# Shaping a minibinder for a CBS domain-containing protein

The target is a CBS domain-containing protein from Spirochaetales.

Target sequence: MQIARIMTKNPFTIGPKAKVTEAQALMRRERIHRLPVVDGGGRLVGIISEKDLLNVSPSPASTLDMYEMSALLAKITVDSVMTKKTIVADEACLIEDAARMLVDNDIGGLPVVNKDHVVVGIVTESDLFKLFIESFGSRKRGLRITCLVPERQGELAELTGALSAKGGNIISLGTFPGEDSTNSIVVIKLEGLEQTQVSAIIEPLIVQELDIREV

Starting binder sequence: SEREEMKDQILDAAQLLLDALPEGRREARATVRDIIDYIENNPDVSEDELDDFIRALLKIIFVN

Co-folded model of the target and the binder:
């Protein structure tokens, strides 16, 4: 799946000469934690985060009054605080590659640019995390089945077919690496069958039943 | 609140991963269990801590 399918399109942005107070206000108003910084043509020149704004917060040891502090903060521009060496993706970037880029570089947001380096989107760790939760049918109640299955052609079709033939309705299906190269872990959420029915149906098709519970 | 929603999302994902991870993934399973235990025992967990947990879970989900 390409990140273009899940990214926030046309994200809020800010100019490099905007004040950090403007960036902070925008982040708070829109409930976002980072902004791509763009030039007049919409081309990415940096990224600024809520954490970057902490570096410009007044010290408790400051002797400045509220008016003096406000005047100093009003002079600080986004380009003086932002991350300039940004890691970016294009729209064709795969979700797994975006996840590696975010994790390996310890960043929370990945700007998405087109061939002209114009910002067309942003994807965050929270976006990927939410996609993971949703892919397992988190919004629907059902019976969650976790089992170890042989690695062979057609094993998923046999498993899902057997469940469906007995009245099971598959809500979600996911696979994970198994204990070795000869097997995989399969996670299914389904409705329409009781736990004992499911155990009996899958028994001849699996290596091991790992867990079955209502969720 | 946004923090409480994030906690619930992390707990849901962590429990799913703990159920799906094979026994041979001992370090990953321990990390997931530690996250669950920490959130359950620390109701005032910070947003920075929650962000760290999300990153750790994403590493288990996508990076291996």
């Amino acid at each position: 799946m390409q990140i273009a399918r899940i990214m926030t399109k046309n994200p809020f942005t800010i100019g490099p000469k905007a004040k950090v107070t403007e960036a902070q206000a925008l982040m708070r108003r829109e409930r976002i934690h980072r902004l791509p910084v763009v030039d007049g043509g919409g081309r990415l020149v940096g990224i600024i985060s809520e954490k970057d704004l902490l570096n410009v917060s007044p010290s408790p040891a400051s002797t400045l009054d509220m008016y003096e502090m406000s005047a100093l903060l009003a002079k600080i521009t986004v380009d003086s605080v932002m991350t300039k060496k940004t890691i970016v993706a294009d729209e064709a970037c795969l979700i797994e590659d975006a996840a590696r880029m975010l994790v390996d570089n310890d960043i929370g947001g990945l700007p998405v640019v087109n061939k002209d380096h114009v910002v067309v989107g942003i994807v965050t760790e929270s976006d990927l995390f939410k996609l993971f939760i949703e892919s397992f049918g988190s919004r629907k109640r059902g019976l969650r089945i976790t089992c170890l299955v042989p690695e062979r052609q057609g094993e998923l079709a046999e498993l899902t077919g057997a469940l469906s033939a007995k009245g099971g309705n598959i809500i979600s299906l996911g696979t994970f690496p198994g204990e070795d190269s000869t097997n995989s872990i399969v996670v299914i959420k389904l409705e329409g069958l009781e736990q004992t029915q499911v155990s009996a149906i899958i028994e001849p098709l699996i290596v091991q039943e790992l867990d079955i519970r209502e969720v | 609140s946004e923090r409480e929603e994030m906690k619930d999302q992390i707990l849901d994902a962590a429990q799913l991963l703990l159920d799906a991870l094979p026994e041979g993934r001992r370090e990953a399973r321990a990390t997931v269990r530690d996250i669950i235990d920490y959130i359950e025992n620390n109701p005032d967990v910070s947003e920075d801590e929650l962000d760290d947990f999300i990153r750790a879970l994403l590493k288990i989900i996508f990076v291996n």

All structures, and the effect of every replacement, are inferred from computational predictions rather than measured.

## The target's aromatic surface and its rim

Round 1 makes Leu16→Met in the binder's first helix. Against the target, this variant is predicted to perform on par with the starting design. Leucine lies against the target's Phe132, Phe136 and Arg144, while methionine keeps the rings and loses the arginine. A flexible nonpolar chain seems an adequate substitute, and the start remains the current lead.

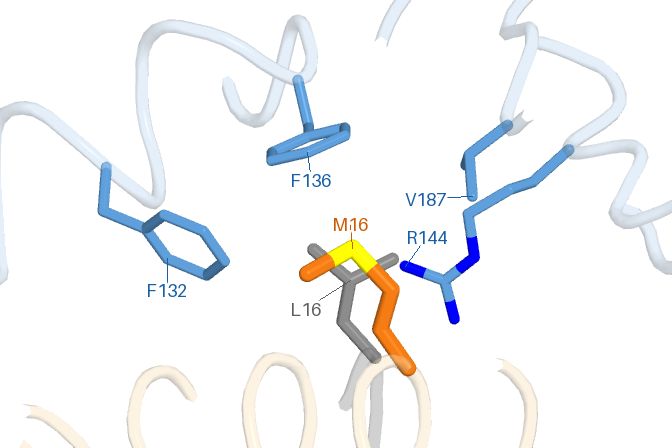
Leu16→Met, with the old side chain in gray, the new one in orange, and target Phe132, Phe136, Arg144 and Val187 in blue. The close-ups each come from a single predicted structure, whose polar contacts are dashed; the description keeps to bonds found in a majority of the models.

Round 2 tries Ile61→Tyr in the binder's third helix. The modeled complex suggests that binding is essentially unchanged. Isoleucine touches target Phe132, and the longer tyrosine also reaches target Phe176. The wider aromatic contact brings no evident benefit, so isoleucine stays.

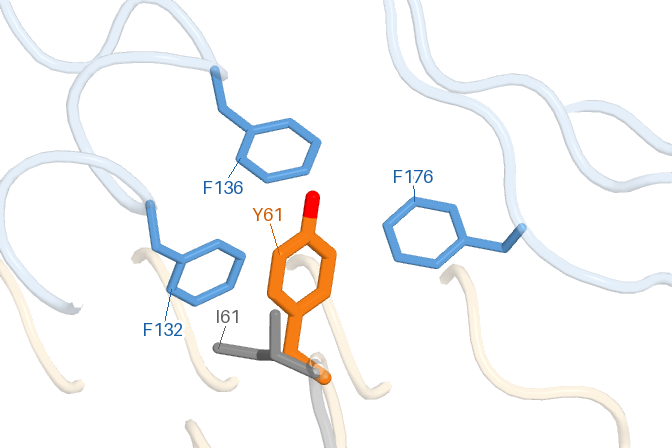
Ile61→Tyr beside target Phe132, Phe136 and Phe176.

Round 3 makes Leu16→Glu, which, per the model, probably lowers affinity for the target. The variant has no reliable placement, so its contacts cannot be read. A plausible cause is the cost of drawing a carboxylate out of water to face target Phe132 and Phe136, which suit both leucine and methionine. Leucine is retained.

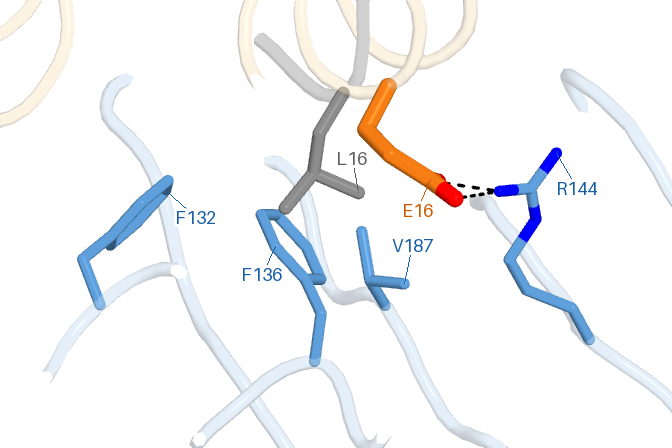
Leu16→Glu with target Phe132, Phe136, Arg144 and Val187.

Round 4 tests Gln15→Leu in the first helix, and the variant is expected to perform about as well as the current lead. Glutamine only grazes target Arg144 and Arg213, and leucine finds no lasting contact. This position appears peripheral, and glutamine stays.

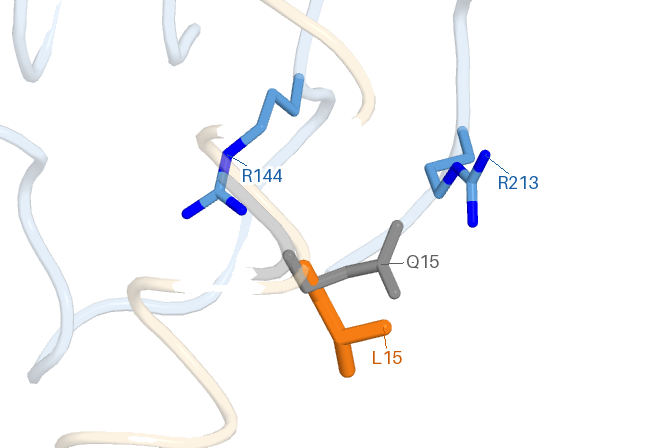
Gln15→Leu near target Arg144 and Arg213.

Round 5 makes Gln9→Glu, earlier in the same helix. The modeled complex suggests no real change in binding. Both side chains rest on target Ile133, and the new negative charge finds no salt-bridge partner. Binder Pro22 gains contact with target Glu179, but the replacement is not carried forward.

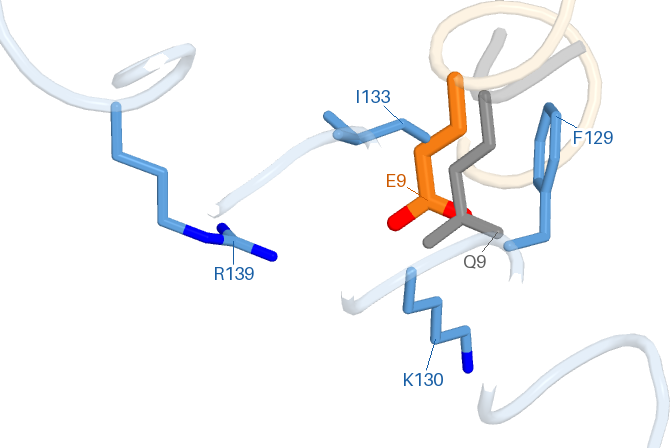
Gln9→Glu among target Phe129, Lys130, Ile133 and Arg139.

## Polar groups around the nonpolar center

Round 6 tries Phe62→Tyr at the end of the third helix. Per the model, this probably boosts affinity. Phenylalanine contacts target Ala99, whereas tyrosine touches both Ala99 and Ile95. The hydroxyl lengthens the side chain while preserving its ring, which may help it fill this site. The Tyr62 variant becomes the current lead.

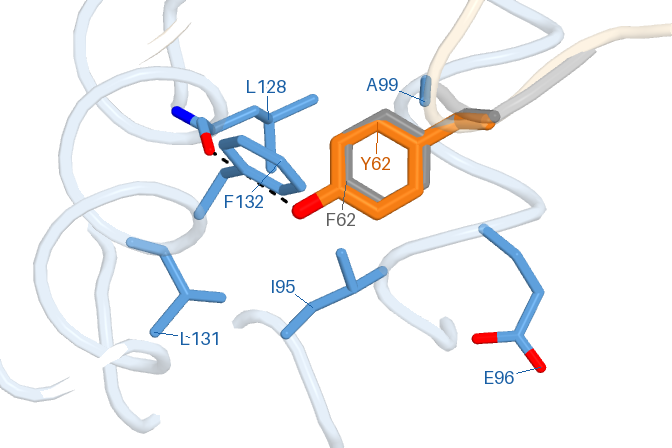
Phe62→Tyr with target Ile95, Glu96, Ala99 and Leu128.

Round 7 makes Arg55→Ile, also in the third helix, and the variant is predicted to perform far worse than the current lead. Arginine lies against target Asp106 and Glu125 and forms salt bridges with both. The isoleucine variant cannot be placed with confidence. A short, uncharged side chain presumably leaves this acidic patch without a partner, and arginine is kept.

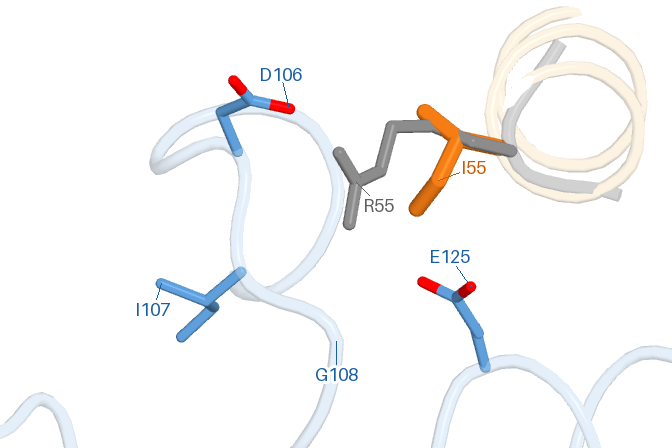
Arg55→Ile facing target Asp106, Ile107, Gly108 and Glu125.

Round 8 tests Gln9→Asp, and the modeled complex suggests tighter binding. In the current lead, glutamine touches target Lys130 and Ile133. Aspartate keeps Ile133 and forms a salt bridge with target Arg139, which glutamate does not do in round 5.

Elsewhere, binder Gln15 meets target Arg213, binder Tyr62 meets target Glu96, and binder Leu16 trades target Phe132 for Phe176. The benefit may come from these adjustments as much as from the new charge pair. Asp9 joins Tyr62 in the current lead.

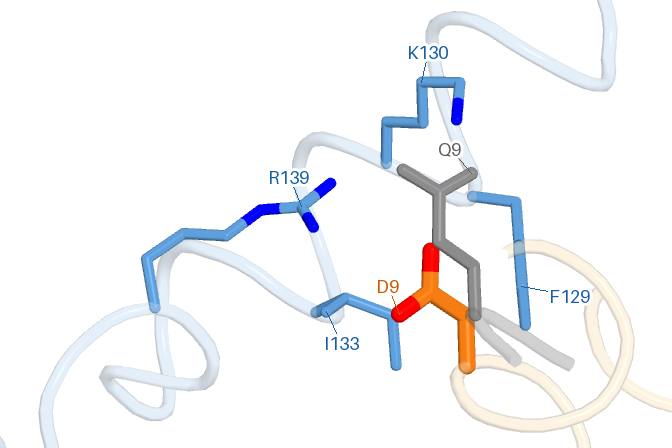
Gln9→Asp among target Phe129, Lys130, Ile133 and Arg139.

## The target's Phe129 helix and nearby strands

Round 9 makes Ile61→Met, which, per the model, probably lowers affinity sharply. Either residue touches target Phe132, so the local contact does not explain the loss. Farther off, binder Ala13, Gln15 and Leu16 lose target Phe132, Arg213 and Arg144, respectively, and binder Arg55 approaches the like charge of target Lys51. Methionine may alter how the whole binder sits. Isoleucine stays.

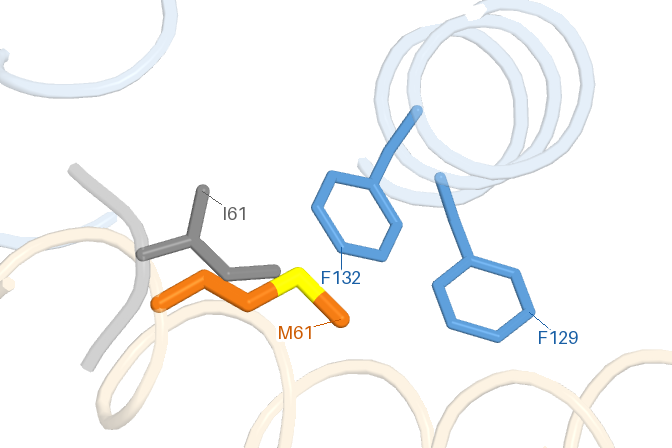
Ile61→Met beside target Phe129 and Phe132.

Round 10 tries Asp19→Glu in the first helix, and the variant is predicted to match the current lead. Aspartate touches target Thr146 and Asp211 and pairs with target Arg213. Glutamate keeps that salt bridge and adds a hydrogen bond to Thr146, though it no longer rests on Asp211. Both acids remain near the negative charge of Asp211, which may explain the tie. The current lead is unchanged.

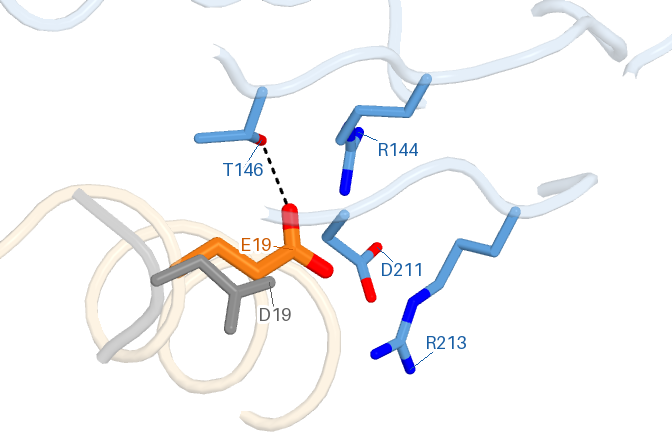
Asp19→Glu with target Arg144, Thr146, Asp211 and Arg213.

Round 11 makes Ile10→Trp in the first helix. The modeled complex suggests much looser binding. Tryptophan contacts target Phe129 just as isoleucine does, but its bulk may disturb the fit around it. Binder Gln15, Asp19 and Tyr62 lose their packing against target Arg213, Asp211 and Glu96, respectively. New contacts from binder Ala13 to target Ile133 and binder Leu16 to target Phe132 apparently do not compensate, and isoleucine is retained.

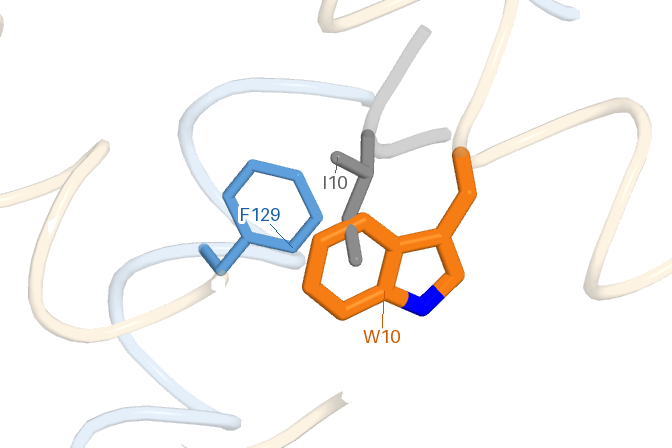
Ile10→Trp against target Phe129.

Round 12 tests Leu58→Val in the third helix. Per the model, it probably raises affinity. Valine touches the same target residues as leucine: Glu125, Leu128 and Phe129. Around it, binder Tyr62 gains a hydrogen bond to the backbone of target Leu128, while binder Asp9 and Leu16 reach target Phe129 and Phe132, respectively.

The smaller side chain may let the binder settle more snugly against this target helix. In exchange, binder Asp19 loses its salt bridge to target Arg213, and binder Arg55 and Tyr62 no longer rest on target Asp106 and Glu96. Val58 is carried forward.

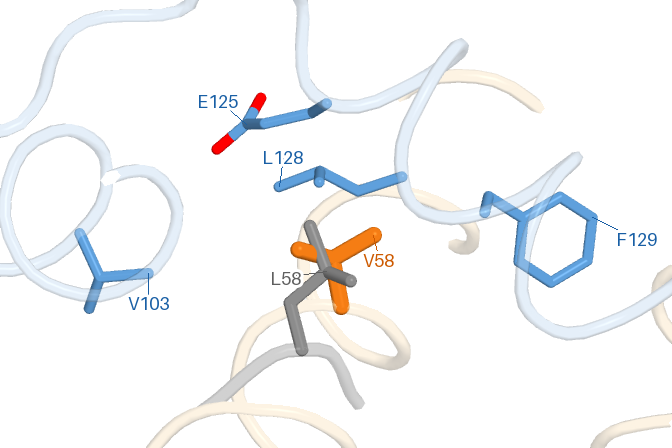
Leu58→Val with target Val103, Glu125, Leu128 and Phe129.

Round 13 makes Leu17→Phe in the first helix, and the variant is computed to perform on par with the current lead. Leucine touches target Phe132, and phenylalanine adds target Phe176. Neighboring binder Leu16 loses Phe132, however, so the larger ring may simply redistribute the packing. Leu17 stays.

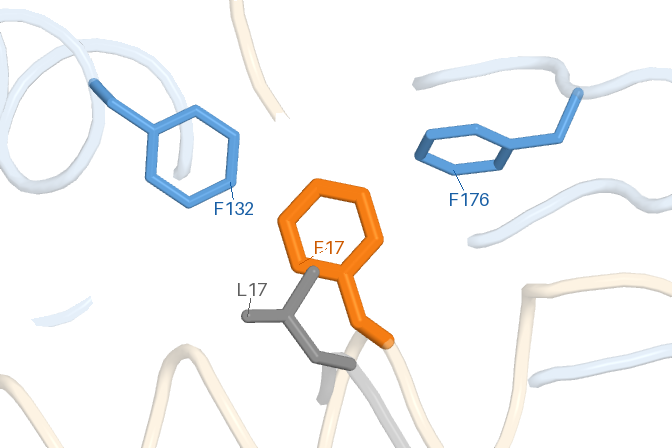
Leu17→Phe beside target Phe132 and Phe176.

Round 14 tries Ile54→Val in the third helix. The modeled complex suggests that binding holds steady. Valine preserves isoleucine's contact with target Phe129 and also touches target Glu125. Either branched, nonpolar side chain seems sufficient against the ring, and the current lead keeps isoleucine.

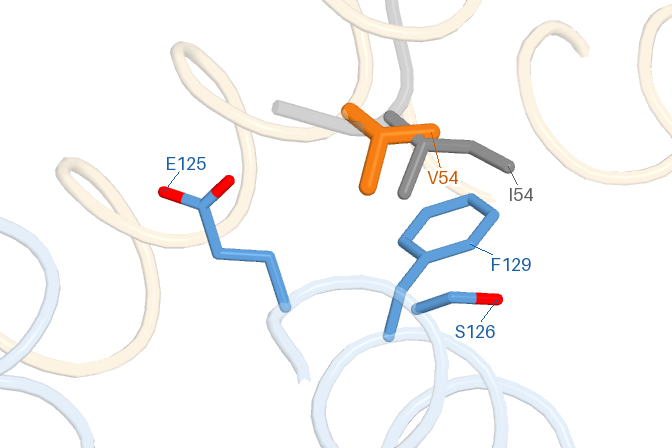
Ile54→Val near target Glu125, Ser126 and Phe129.

Round 15 makes Leu57→Ile, a turn farther along, which the model indicates probably does not alter affinity. Both isomers lie against target Phe129. Moving the branch point preserves size and nonpolar character, and seems to matter little here. Leucine remains.

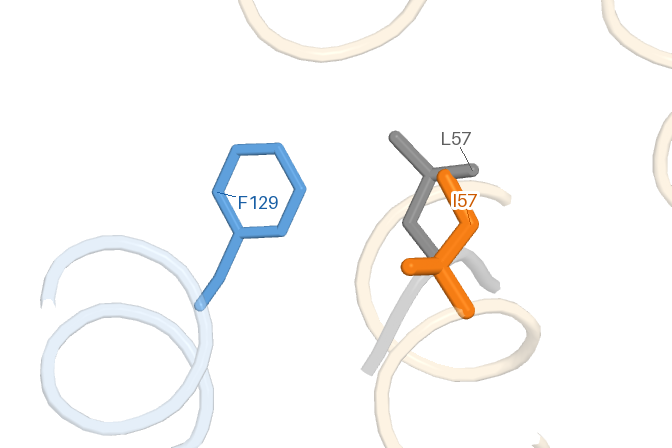
Leu57→Ile against target Phe129.

## Along the binder's first helix

Round 16 tests Asp19→Pro, and the variant is predicted to perform better than the current lead. Proline keeps the contacts with target Thr146 and Asp211 but brings no negative charge near Asp211. Relief of that repulsion is a reasonable explanation, and it fits the lack of improvement with glutamate.

Proline also restricts the backbone. It often disrupts the middle of a helix, but may be easier to accommodate here, near the end. Binder Gln15 and Leu57 lose touch with target Arg213 and Phe129, respectively. Pro19 enters the current lead.

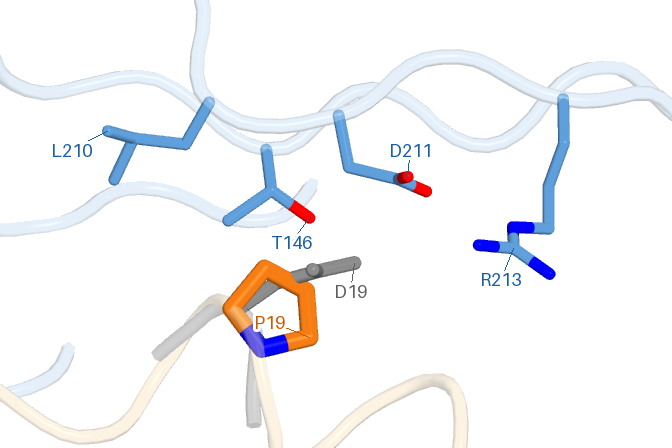
Asp19→Pro with target Thr146, Leu210, Asp211 and Arg213.

Round 17 makes Leu16→Phe. The modeled complex suggests about the same binding as the current lead. Both residues contact target Phe132, Phe136, Arg144, Phe176 and Val187, while binder Ala20 loses target Phe176 in the variant. Leucine appears to cover this surface well enough already, and it stays.

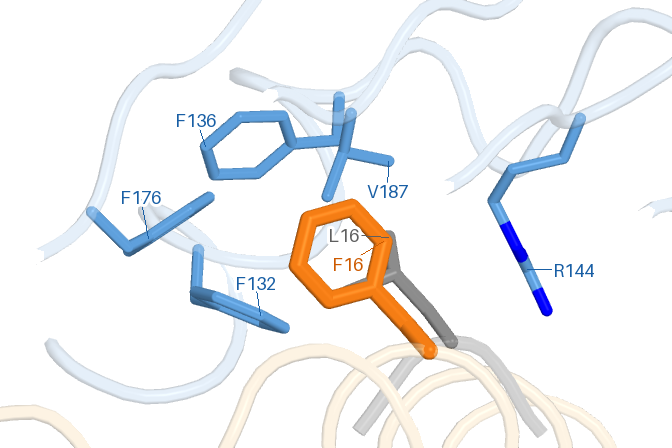
Leu16→Phe among target Phe132, Phe136, Arg144, Phe176 and Val187.

Round 18 tries Asp9→Met, which, per the model, probably leaves affinity unaltered. Methionine keeps target Phe129 but gives up Ile133 and the salt bridge to Arg139. Binder Met6 and Asp12 pick up target Phe129 and Ile133, while binder Ala13 and Leu16 lose target Phe132 and Val187, respectively. The salt bridge thus seems dispensable when other packing can take its place. Asp9 is retained.

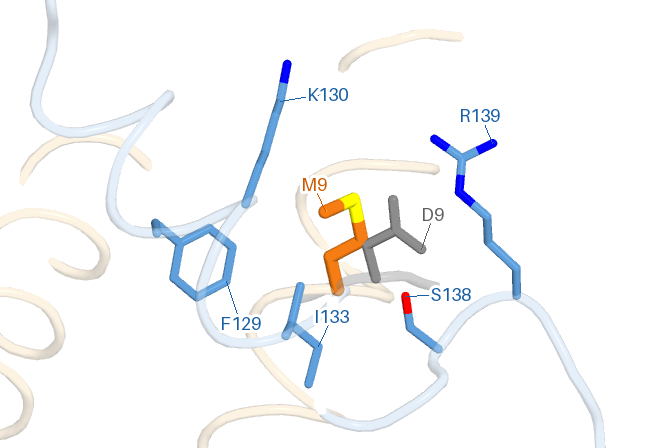
Asp9→Met with target Phe129, Lys130, Ile133, Ser138 and Arg139.

## The interface as a whole

The best design in the series carries Gln9→Asp/Asp19→Pro/Leu58→Val/Phe62→Tyr. It is predicted to perform far better than the start, and its interface is modeled with confidence.

Final binder sequence: SEREEMKDDILDAAQLLLPALPEGRREARATVRDIIDYIENNPDVSEDELDDFIRALVKIIYVN

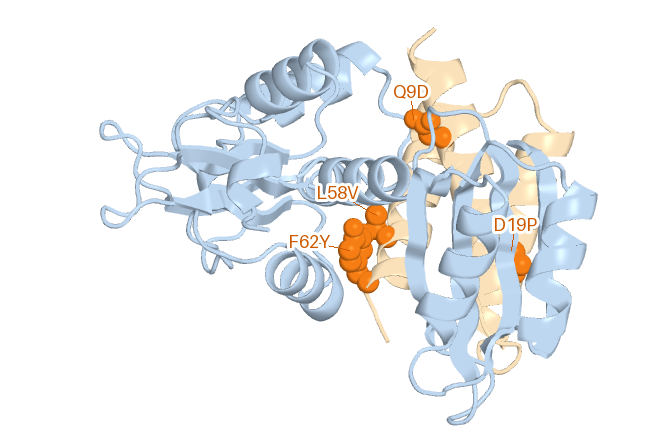
The final complex, with the target in pale blue, the binder in pale orange, and side chains that differ from the start as orange spheres.

The predictions favor a nonpolar face of small and medium side chains, supplied by the binder's first and third helices. Binder Ile10, Ala13, Ile54 and Val58 cover target Phe129, while binder Ala13, Leu16, Leu17 and Ile61 surround target Phe132. Binder position 16 also reaches target Phe136 and Phe176, and accepts leucine, methionine or phenylalanine. At position 58, valine is preferred to leucine, whereas positions 54 and 57 tolerate conservative swaps.

Around that center, the predictions favor side chains matched to the local polar groups. These are arginine at binder position 55 opposite target Glu125, tyrosine at 62 within hydrogen-bonding reach of the target's Leu128 backbone, and uncharged proline at 19 beside target Asp211. Aspartate at binder position 9 pairs with target Arg139, although methionine does about as well.

The choices to avoid in the binder, according to the predictions, are glutamate at 16, tryptophan at 10, methionine at 61 and a nonpolar residue such as isoleucine in place of Arg55. Aromatic rings at 16, 17 or 61 are tolerated but bring no predicted gain, so this target appears to reward close fit and compatible charge more than added bulk.